# Reading a Nanobody Interface on a Helical ESAT-6-like Target

One aspartate stands out on this target's binding face: a negative charge set among leucines and lysines on packed helices. A binder here has to deal with charge and greasy surface side by side. The target is an ESAT-6-like protein from Bacillota, and the binder is a nanobody.

Target sequence: MAEMQIQADPAKLRKIAGDVGSCHKNLLNNLQSSKSQVDSLKGVWTGEAATTFSSSFQKLLDKCDESLKTVAKLENALYESADSYERNEKAVQNEASKLPKLPNNMMR

Starting nanobody: QVQLVESGGGLVQAGGSLRLSCAASGFSIRVLPVAWYRQAPGKEREWVAAIDSDGGSTKYADSVKGRFTISRDNAKNTVYLQMNSLKPEDTAVYYCYVEILRDYWGQGTQVTVSA

In silico complex, binder last:
């Protein structure tokens, strides 16, 4: 991990993007389950306290939705960055093929 | 600027095939369940097919089973609906749907199946 911090690598970026996606999926599933449980309370809990709780919970869901959008945007940006690095590597390799071949002793 | 864009609709003869695409722009749908819905003229929007986040579990409405196939290509951030053996009854605007926590819908793509 530490030795990879100083190098861009499309495969590592996609792996990090996948980890972000897994966090997103887990958060979404937990919030959907909580929403379902809170919705089931509406069948058995009424009155002003129940109405106030439902309103407060909806505001929480709105804030959580904004955070999940941000995570989804981050995940996509990581994949797009990996694609961009991969395209740039191909362009550089194509230009390098027009030059004398260099020793390949630094790729271990 | 998050967006779902459907494409691939058009006019086709009965018995023909079309492939619809739902591409997400500005955000990832790779870990989200995705569904297709359709709305025929004068009817309510109805569910057609769904695919889970890993692509291993698919579900279909009875009216399209065996004819339609939903799939995903996470490298392209895209979900597809392959529609075979099309019937005039399949004529509708087809919508892509995801739920991040709120409902997200695409703009729709028209499919028209002529007799």
């Amino acid at each position: 991990m530490a030795e990879m911090q100083i190098q861009a690598d499309p495969a590592k970026l996609r792996k990090i993007a996948g980890d972000v996606g897994s966090c997103h999926k887990n958060l979404l599933n937990n919030l959907q389950s909580s929403k379902s449980q809170v919705d089931s309370l509406k069948g058995v809990w009424t009155g002003e306290a129940a109405t106030t709780f439902s309103s407060s919970f909806q505001k929480l869901l709105d804030k959580c939705d904004e955070s999940l959008k941000t995570v989804a945007k981050l995940e996509n940006a990581l994949y797009e960055s990996a694609d961009s690095y991969e395209r740039n590597e191909k362009a550089v390799q194509n230009e390098a093929s027009k030059l004398p071949k260099l020793p390949n002793n630094m790729m271990r | 600027q998050v967006q779902l864009v459907e494409s691939g609709g058009g006019l086709v003869q009965a018995g023909g095939s079309l492939r619809l695409s739902c591409a997400a722009s500005g955000f990832s749908i790779r870990v989200l369940p995705v569904a297709w819905y359709r709305q025929a003229p004068g009817k309510e929007r109805e569910w057609v097919a769904a695919i889970d986040s890993d692509g291993g579990s698919t579900k279909y409405a009875d009216s399209v089973k065996g004819r339609f196939t939903i799939s995903r290509d996470n490298a392209k951030n895209t979900v597809y609906l392959q529609m075979n053996s099309l019937k005039p009854e399949d004529t509708a605007v087809y919508y892509c749907y995801v739920e991040i926590l709120r409902d997200y819908w695409g703009q729709g793509t028209q499919v028209t199946v002529s007799a």

The structures and the binding verdicts below all come from computation; none has been measured.

That aspartate is target Asp65. In the starting design, binder Leu101 and Arg102, both in CDR3, meet it. Nearby, binder Ile100 covers target Leu68 and Lys69. CDR1 supplies the other flank: binder Val31 nestles against target Gly21, His24 and Lys25, while binder Phe27 and Ser28 meet target Ala72 and its neighbours.

Each round tests swaps on the reference, meaning the best design so far. The reference changes only when a variant is predicted to bind better.

## Round 1: G26H and S28T

Q: How would binding to the target shift if the binder took on G26H and S28T, both in CDR1?

A: It would probably not shift, so the reference stays. Position 26 has only faint contact with target Lys73 and Asn76, and histidine adds nothing firm. Thr28 keeps the backbone pairing with target Ala72 but loses Ser28's hydrogen bond to target Glu75. Elsewhere, binder Ile100 gains a backbone hydrogen bond to target Gln32, while binder Arg102 loses its salt bridge with target Asp62. These gains and losses may roughly cancel.

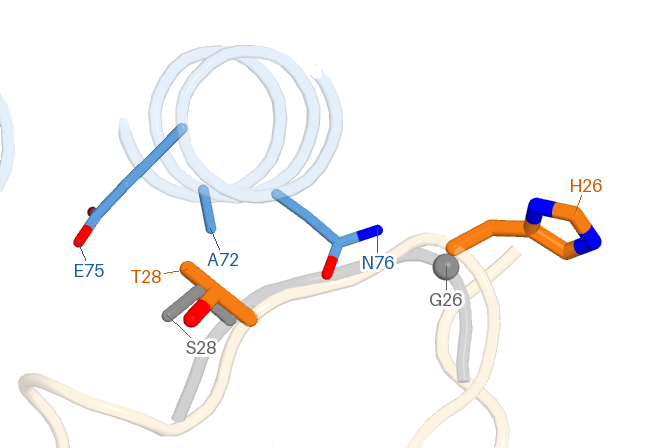
Close-up of G26H and S28T, with the old side chains gray, the new ones orange, and target residues Ala72, Glu75 and Asn76 blue. The close-ups each come from a single predicted structure, whose polar contacts are dashed; the discussion ignores those that don't recur across predictions.

## Round 2: F27T and V31E

Q: A colleague wants this checked: is the F27T and V31E version a better binder than the reference?

A: No, it's predicted to be a poorer binder, and the reference stays. Phe27 rests on target Ala72, and Val31 sits against target Gly21, His24 and Lys25. With both swapped, the model no longer settles on one placement, so the new contacts cannot be read. Both swaps trade nonpolar side chains for polar ones, which plausibly costs greasy contact, but the pair cannot be separated.

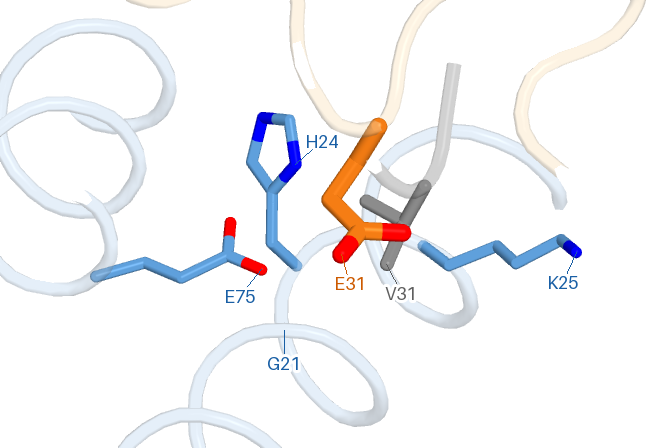
Close-up of V31E, with target residues Gly21, His24, Lys25 and Glu75.

## Round 3: S28T and R102K

Q: Does the S28T and R102K variant gain or lose affinity for the target compared with the reference?

A: It is predicted to lose affinity, so the reference stays. Thr28 again keeps the backbone pairing with target Ala72 and gives up the hydrogen bond to target Glu75. Lys102 holds its salt bridge with target Asp62 but not the one with target Asp65, though its backbone still hydrogen-bonds there. The contacts do not settle which swap carries the cost.

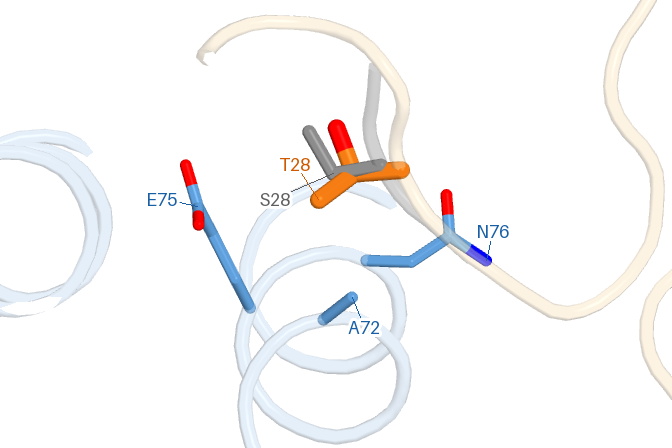
Close-up of S28T, with target residues Ala72, Glu75 and Asn76.

## Round 4: S28T and V31I

Q: How would binding shift if the reference took on S28T and V31I?

A: It would likely weaken, and by a large margin; the reference stays. The predicted placement dissolves, leaving no new contacts to compare. Val31 had been lodged against target Gly21, His24 and Lys25. Isoleucine is just as greasy but slightly larger, so crowding is a possible reason. Thr28 came along too, so the blame remains shared.

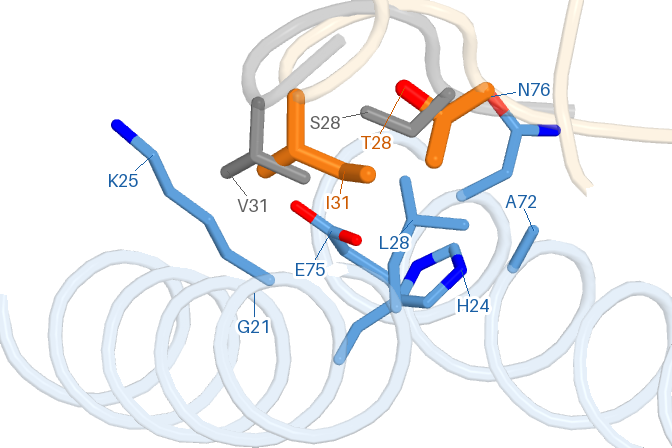
Close-up of S28T and V31I, with target residues Gly21, His24, Lys25, Leu28, Ala72, Glu75 and Asn76.

## Round 5: E99I and L101E

Q: Is the E99I and L101E version, with both swaps in CDR3, a better binder than the reference?

A: No, it's predicted to be a far poorer binder, and the reference stays. Glu99 only grazes target Leu28 and Gln32. Leu101 is much busier, covering target Leu31, Leu61, Cys64 and Asp65. Once both change, the model finds no dependable placement. A glutamate at 101 would bring negative charge towards target Asp65 and the leucines, a likely problem, although E99I is not tested alone.

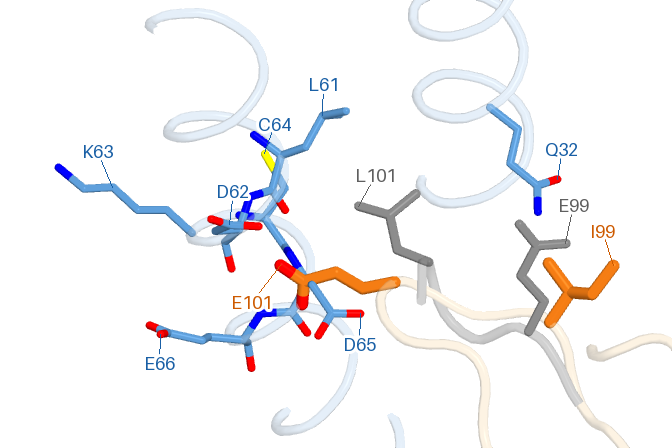
Close-up of E99I and L101E, the variant laid onto the earlier design's pose, with target residues Gln32, Leu61, Asp62, Lys63, Cys64, Asp65 and Glu66.

## Round 6: I100F

Q: Does the I100F variant gain or lose affinity compared with the reference?

A: It is predicted to gain affinity, and it becomes the new reference. Ile100 touches target Leu68 and Lys69. Phe100 keeps both, adds target His24 and Ala72, and its backbone now hydrogen-bonds to target Gln32. The larger nonpolar side chain probably helps by covering more surface. This swap stands alone, so the predicted gain belongs to it.

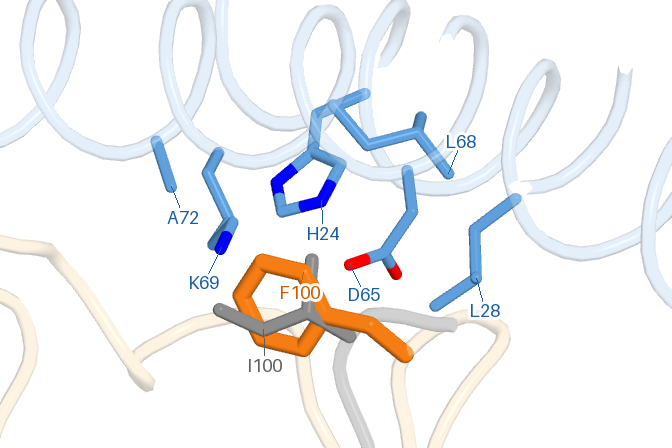
Close-up of I100F, with target residues His24, Leu28, Asp65, Leu68, Lys69 and Ala72.

## Round 7: G26A and D103E

Q: How would binding shift if the reference, now carrying Phe100, took on G26A and D103E?

A: It would probably strengthen, and this version becomes the reference. The contacts do not explain why. Ala26 has the same faint contact with target Lys73 and Asn76 as glycine did, and position 103 in CDR3 has no steady target contact before or after. Neither swap can be credited separately.

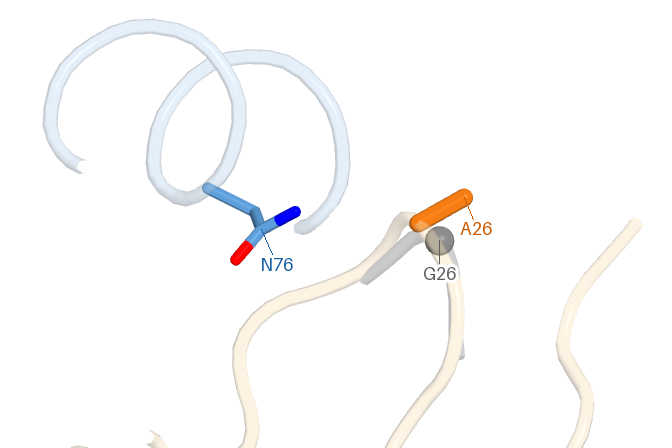
Close-up of G26A, with target residue Asn76.

## Round 8: P33I

Q: Is the P33I version a better binder than the reference?

A: No, they're predicted to be on par, and the reference stays. Position 33 lies in CDR1 but makes no steady contact with the target, whether proline or isoleucine. Binder Asp54 gains a salt bridge with target Lys25, yet that leaves the ranking unmoved. A swap away from the contact surface may simply have little to change.

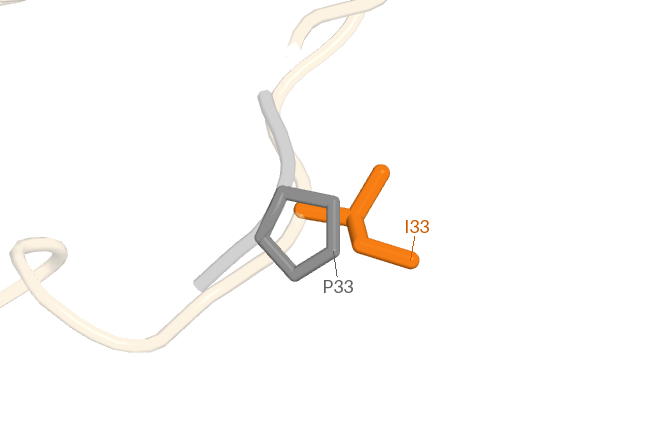
Close-up of P33I, where no target residue is close enough to be drawn.

## Round 9: F100L and R102K

Q: Does the F100L and R102K variant gain or lose affinity compared with the reference?

A: It is predicted to gain affinity, and it becomes the reference. Leu100 gives up target His24 and Ala72 but reaches target Leu28, keeping Leu68, Lys69 and the backbone hydrogen bond to Gln32. Lys102 loses Arg102's salt bridges with target Asp65 and Glu66, yet lies against Asp62 and Asp65. Leucine's fit among target leucines may help, but the two swaps cannot be separated.

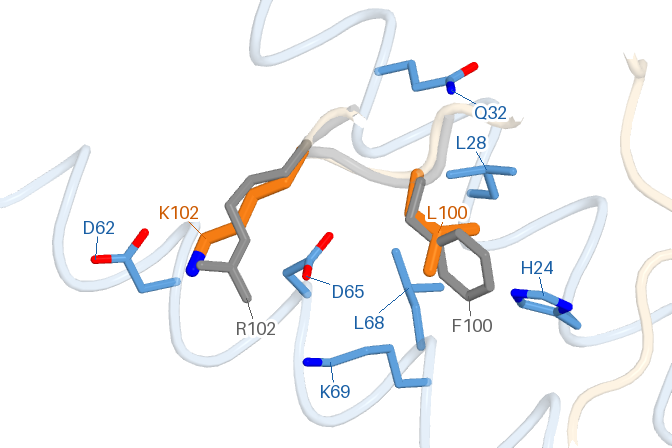
Close-up of F100L and R102K, with target residues His24, Leu28, Gln32, Asp62, Asp65, Leu68 and Lys69.

## Round 10: A26D and E99R

Q: How would binding shift if the reference took on A26D and E99R?

A: It would probably not shift, so the reference stays. Asp26 makes the same faint contact with target Lys73 and Asn76 as alanine, and Arg99 still only grazes target Leu28 and Gln32. Binder Gln1 picks up a hydrogen bond to target Glu66 and touches Lys69, without a predicted benefit. Both swapped positions seem too peripheral for their charge to matter much.

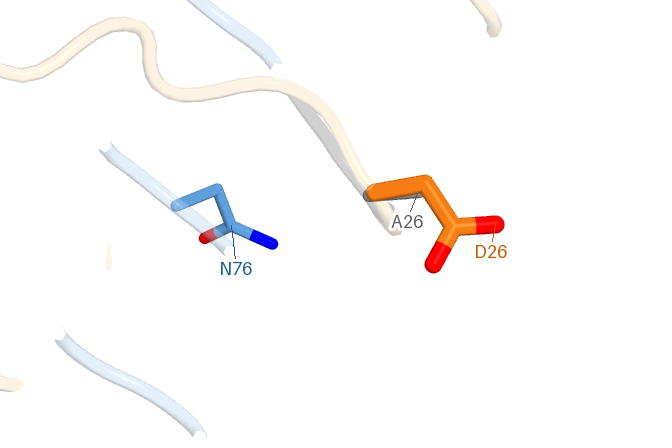
Close-up of A26D, with target residue Asn76.

## Round 11: S28M and R30Y

Q: Is the S28M and R30Y version a better binder than the reference?

A: No, it's predicted to be a far poorer binder, and the reference stays. Ser28 hydrogen-bonds to target Glu75 and pairs with the backbone of Ala72; Arg30 hydrogen-bonds to target Asn76 and lies against Tyr79. The variant has no reliable placement. Methionine's side chain cannot replace serine's hydroxyl, one plausible loss, but Tyr30 may matter as much.

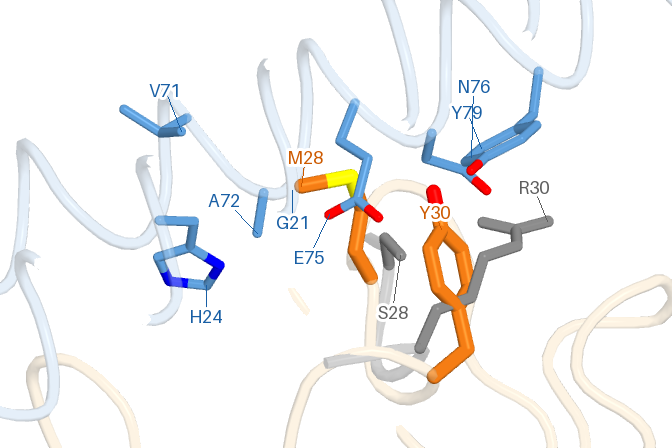
Close-up of S28M and R30Y, the variant laid onto the earlier design's pose, with target residues Gly21, His24, Val71, Ala72, Glu75, Asn76 and Tyr79.

## Round 12: R30K and S53N

Q: Does the R30K and S53N variant gain or lose affinity compared with the reference?

A: It is predicted to lose affinity, so the reference stays. Lys30 still touches target Tyr79 but drops the hydrogen bond to Asn76. In CDR2, Asn53 touches target Lys25 without Ser53's hydrogen bond. The whole binder also shifts its position. Fewer polar links fit the weaker prediction, though the separate costs are unknown.

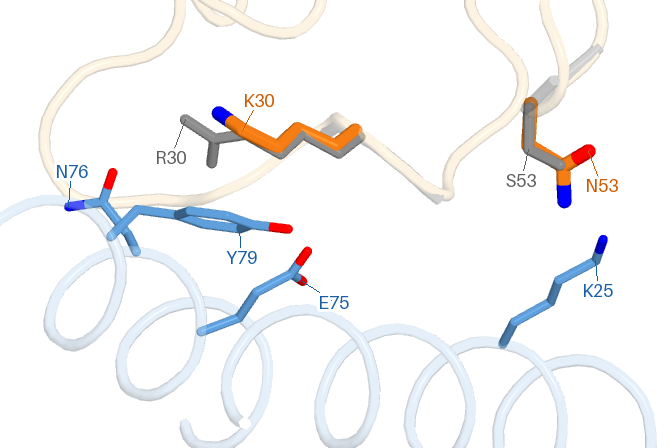
Close-up of R30K and S53N, with target residues Lys25, Glu75, Asn76 and Tyr79.

## Round 13: A26Y

Q: How would binding shift if the reference took on A26Y?

A: It would probably not shift, and the reference stays. Even a large aromatic side chain leaves position 26 with only slight contact at target Lys73 and Asn76. The site's edge apparently offers it little to hold.

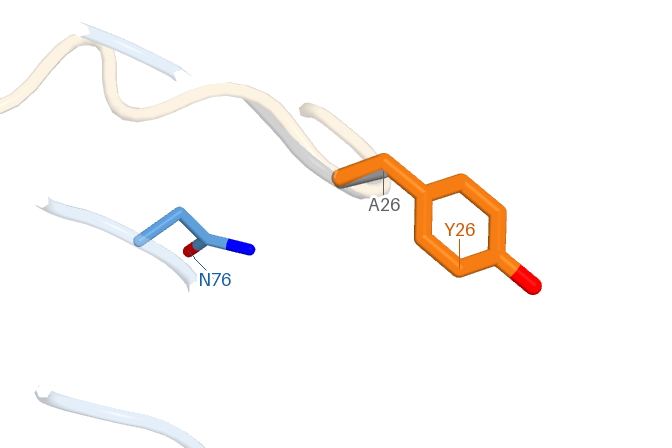
Close-up of A26Y, with target residue Asn76.

## Round 14: E99S and L100F

Q: Is the E99S and L100F version a better binder than the reference?

A: No, it's predicted to be a poorer binder, and the reference stays. Phe100 keeps target Leu68, Lys69 and the backbone hydrogen bond to Gln32, but trades Leu28 for Ala72. Ser99 remains marginal. Losing leucine's contact with target Leu28 may contribute, though E99S is not ruled out.

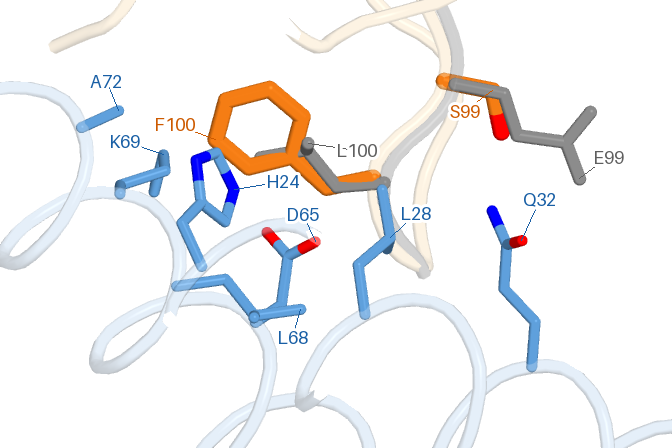
Close-up of E99S and L100F, with target residues His24, Leu28, Gln32, Asp65, Leu68, Lys69 and Ala72.

## Round 15: V31H and L100K

Q: Does the V31H and L100K variant gain or lose affinity compared with the reference?

A: It is predicted to lose affinity heavily, so the reference stays. Val31 and Leu100 are both nonpolar contacts, and with both replaced the model gives no trustworthy placement. Lys100 would put a positive charge near target Lys69, a likely penalty, but His31 changes at the same time.

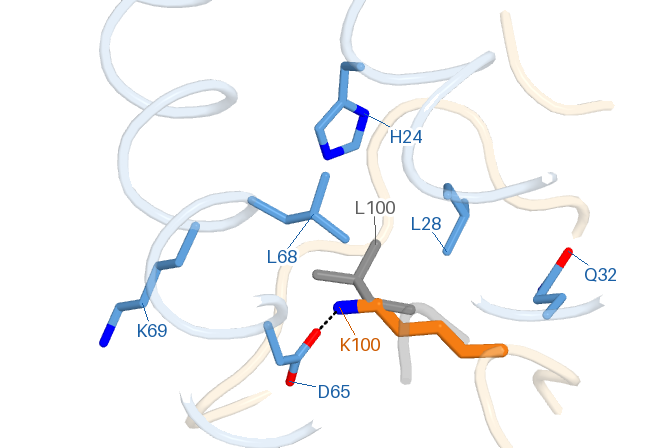
Close-up of L100K, with target residues His24, Leu28, Gln32, Asp65, Leu68 and Lys69.

## Round 16: F27N and L32T

Q: How would binding shift if the reference took on F27N and L32T?

A: It would likely weaken, by a large margin, and the reference stays. Phe27 sits on target Lys69 and Ala72, where Asn27 makes only loose contact. Thr32 loses Leu32's hold on target His24. Binder Ser28 also loses its backbone pairing with target Ala72, while binder Arg30 gains a salt bridge with Glu75. Lost nonpolar surface is the likeliest reason, shared between the swaps.

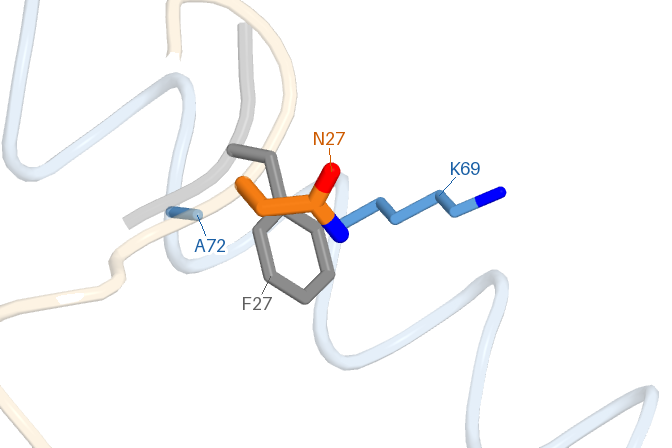
Close-up of F27N, the old binder laid onto the new pose, with target residues Lys69 and Ala72.

## The design that stands

The overall best is the Round 9 version. Relative to the start it carries G26A, I100L, R102K and D103E, and it is predicted to bind far better.

Final nanobody: QVQLVESGGGLVQAGGSLRLSCAASAFSIRVLPVAWYRQAPGKEREWVAAIDSDGGSTKYADSVKGRFTISRDNAKNTVYLQMNSLKPEDTAVYYCYVELLKEYWGQGTQVTVSA

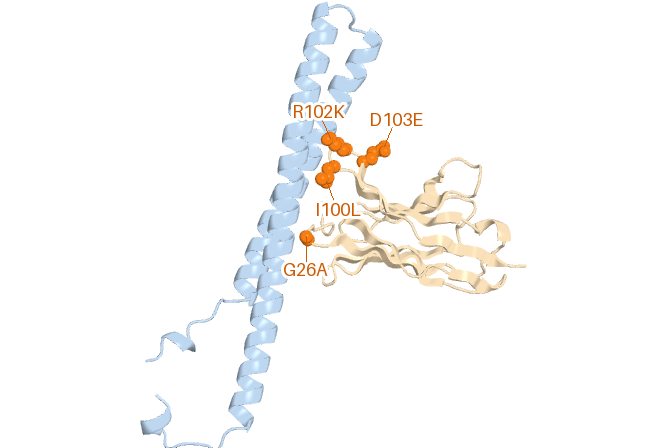
The whole final complex, with the target pale blue, the binder pale orange, and the side chains that differ from the start as orange spheres.

## What this target wants from a binder

The predictions favor a nonpolar side chain at binder position 100, over target Leu68 and Lys69. Phenylalanine beats isoleucine there; leucine looks better still, though only in paired swaps. Leu101 is best kept beside target Leu31, Leu61 and Asp65, and glutamate avoided.

In CDR1, the predictions favor keeping Phe27 and Val31: every version that changes either ranks lower, always with a second swap. Ser28 and Arg30 supply polar links to target Glu75 and Asn76. Threonine at 28 is tolerated in one pairing but not others, so caution is wise.

Position 102 suits a positive charge facing target Asp62 and Asp65; whether lysine or arginine is better seems to depend on its partners. Position 26 accepts varied side chains with little effect, so effort is better spent on the central contacts.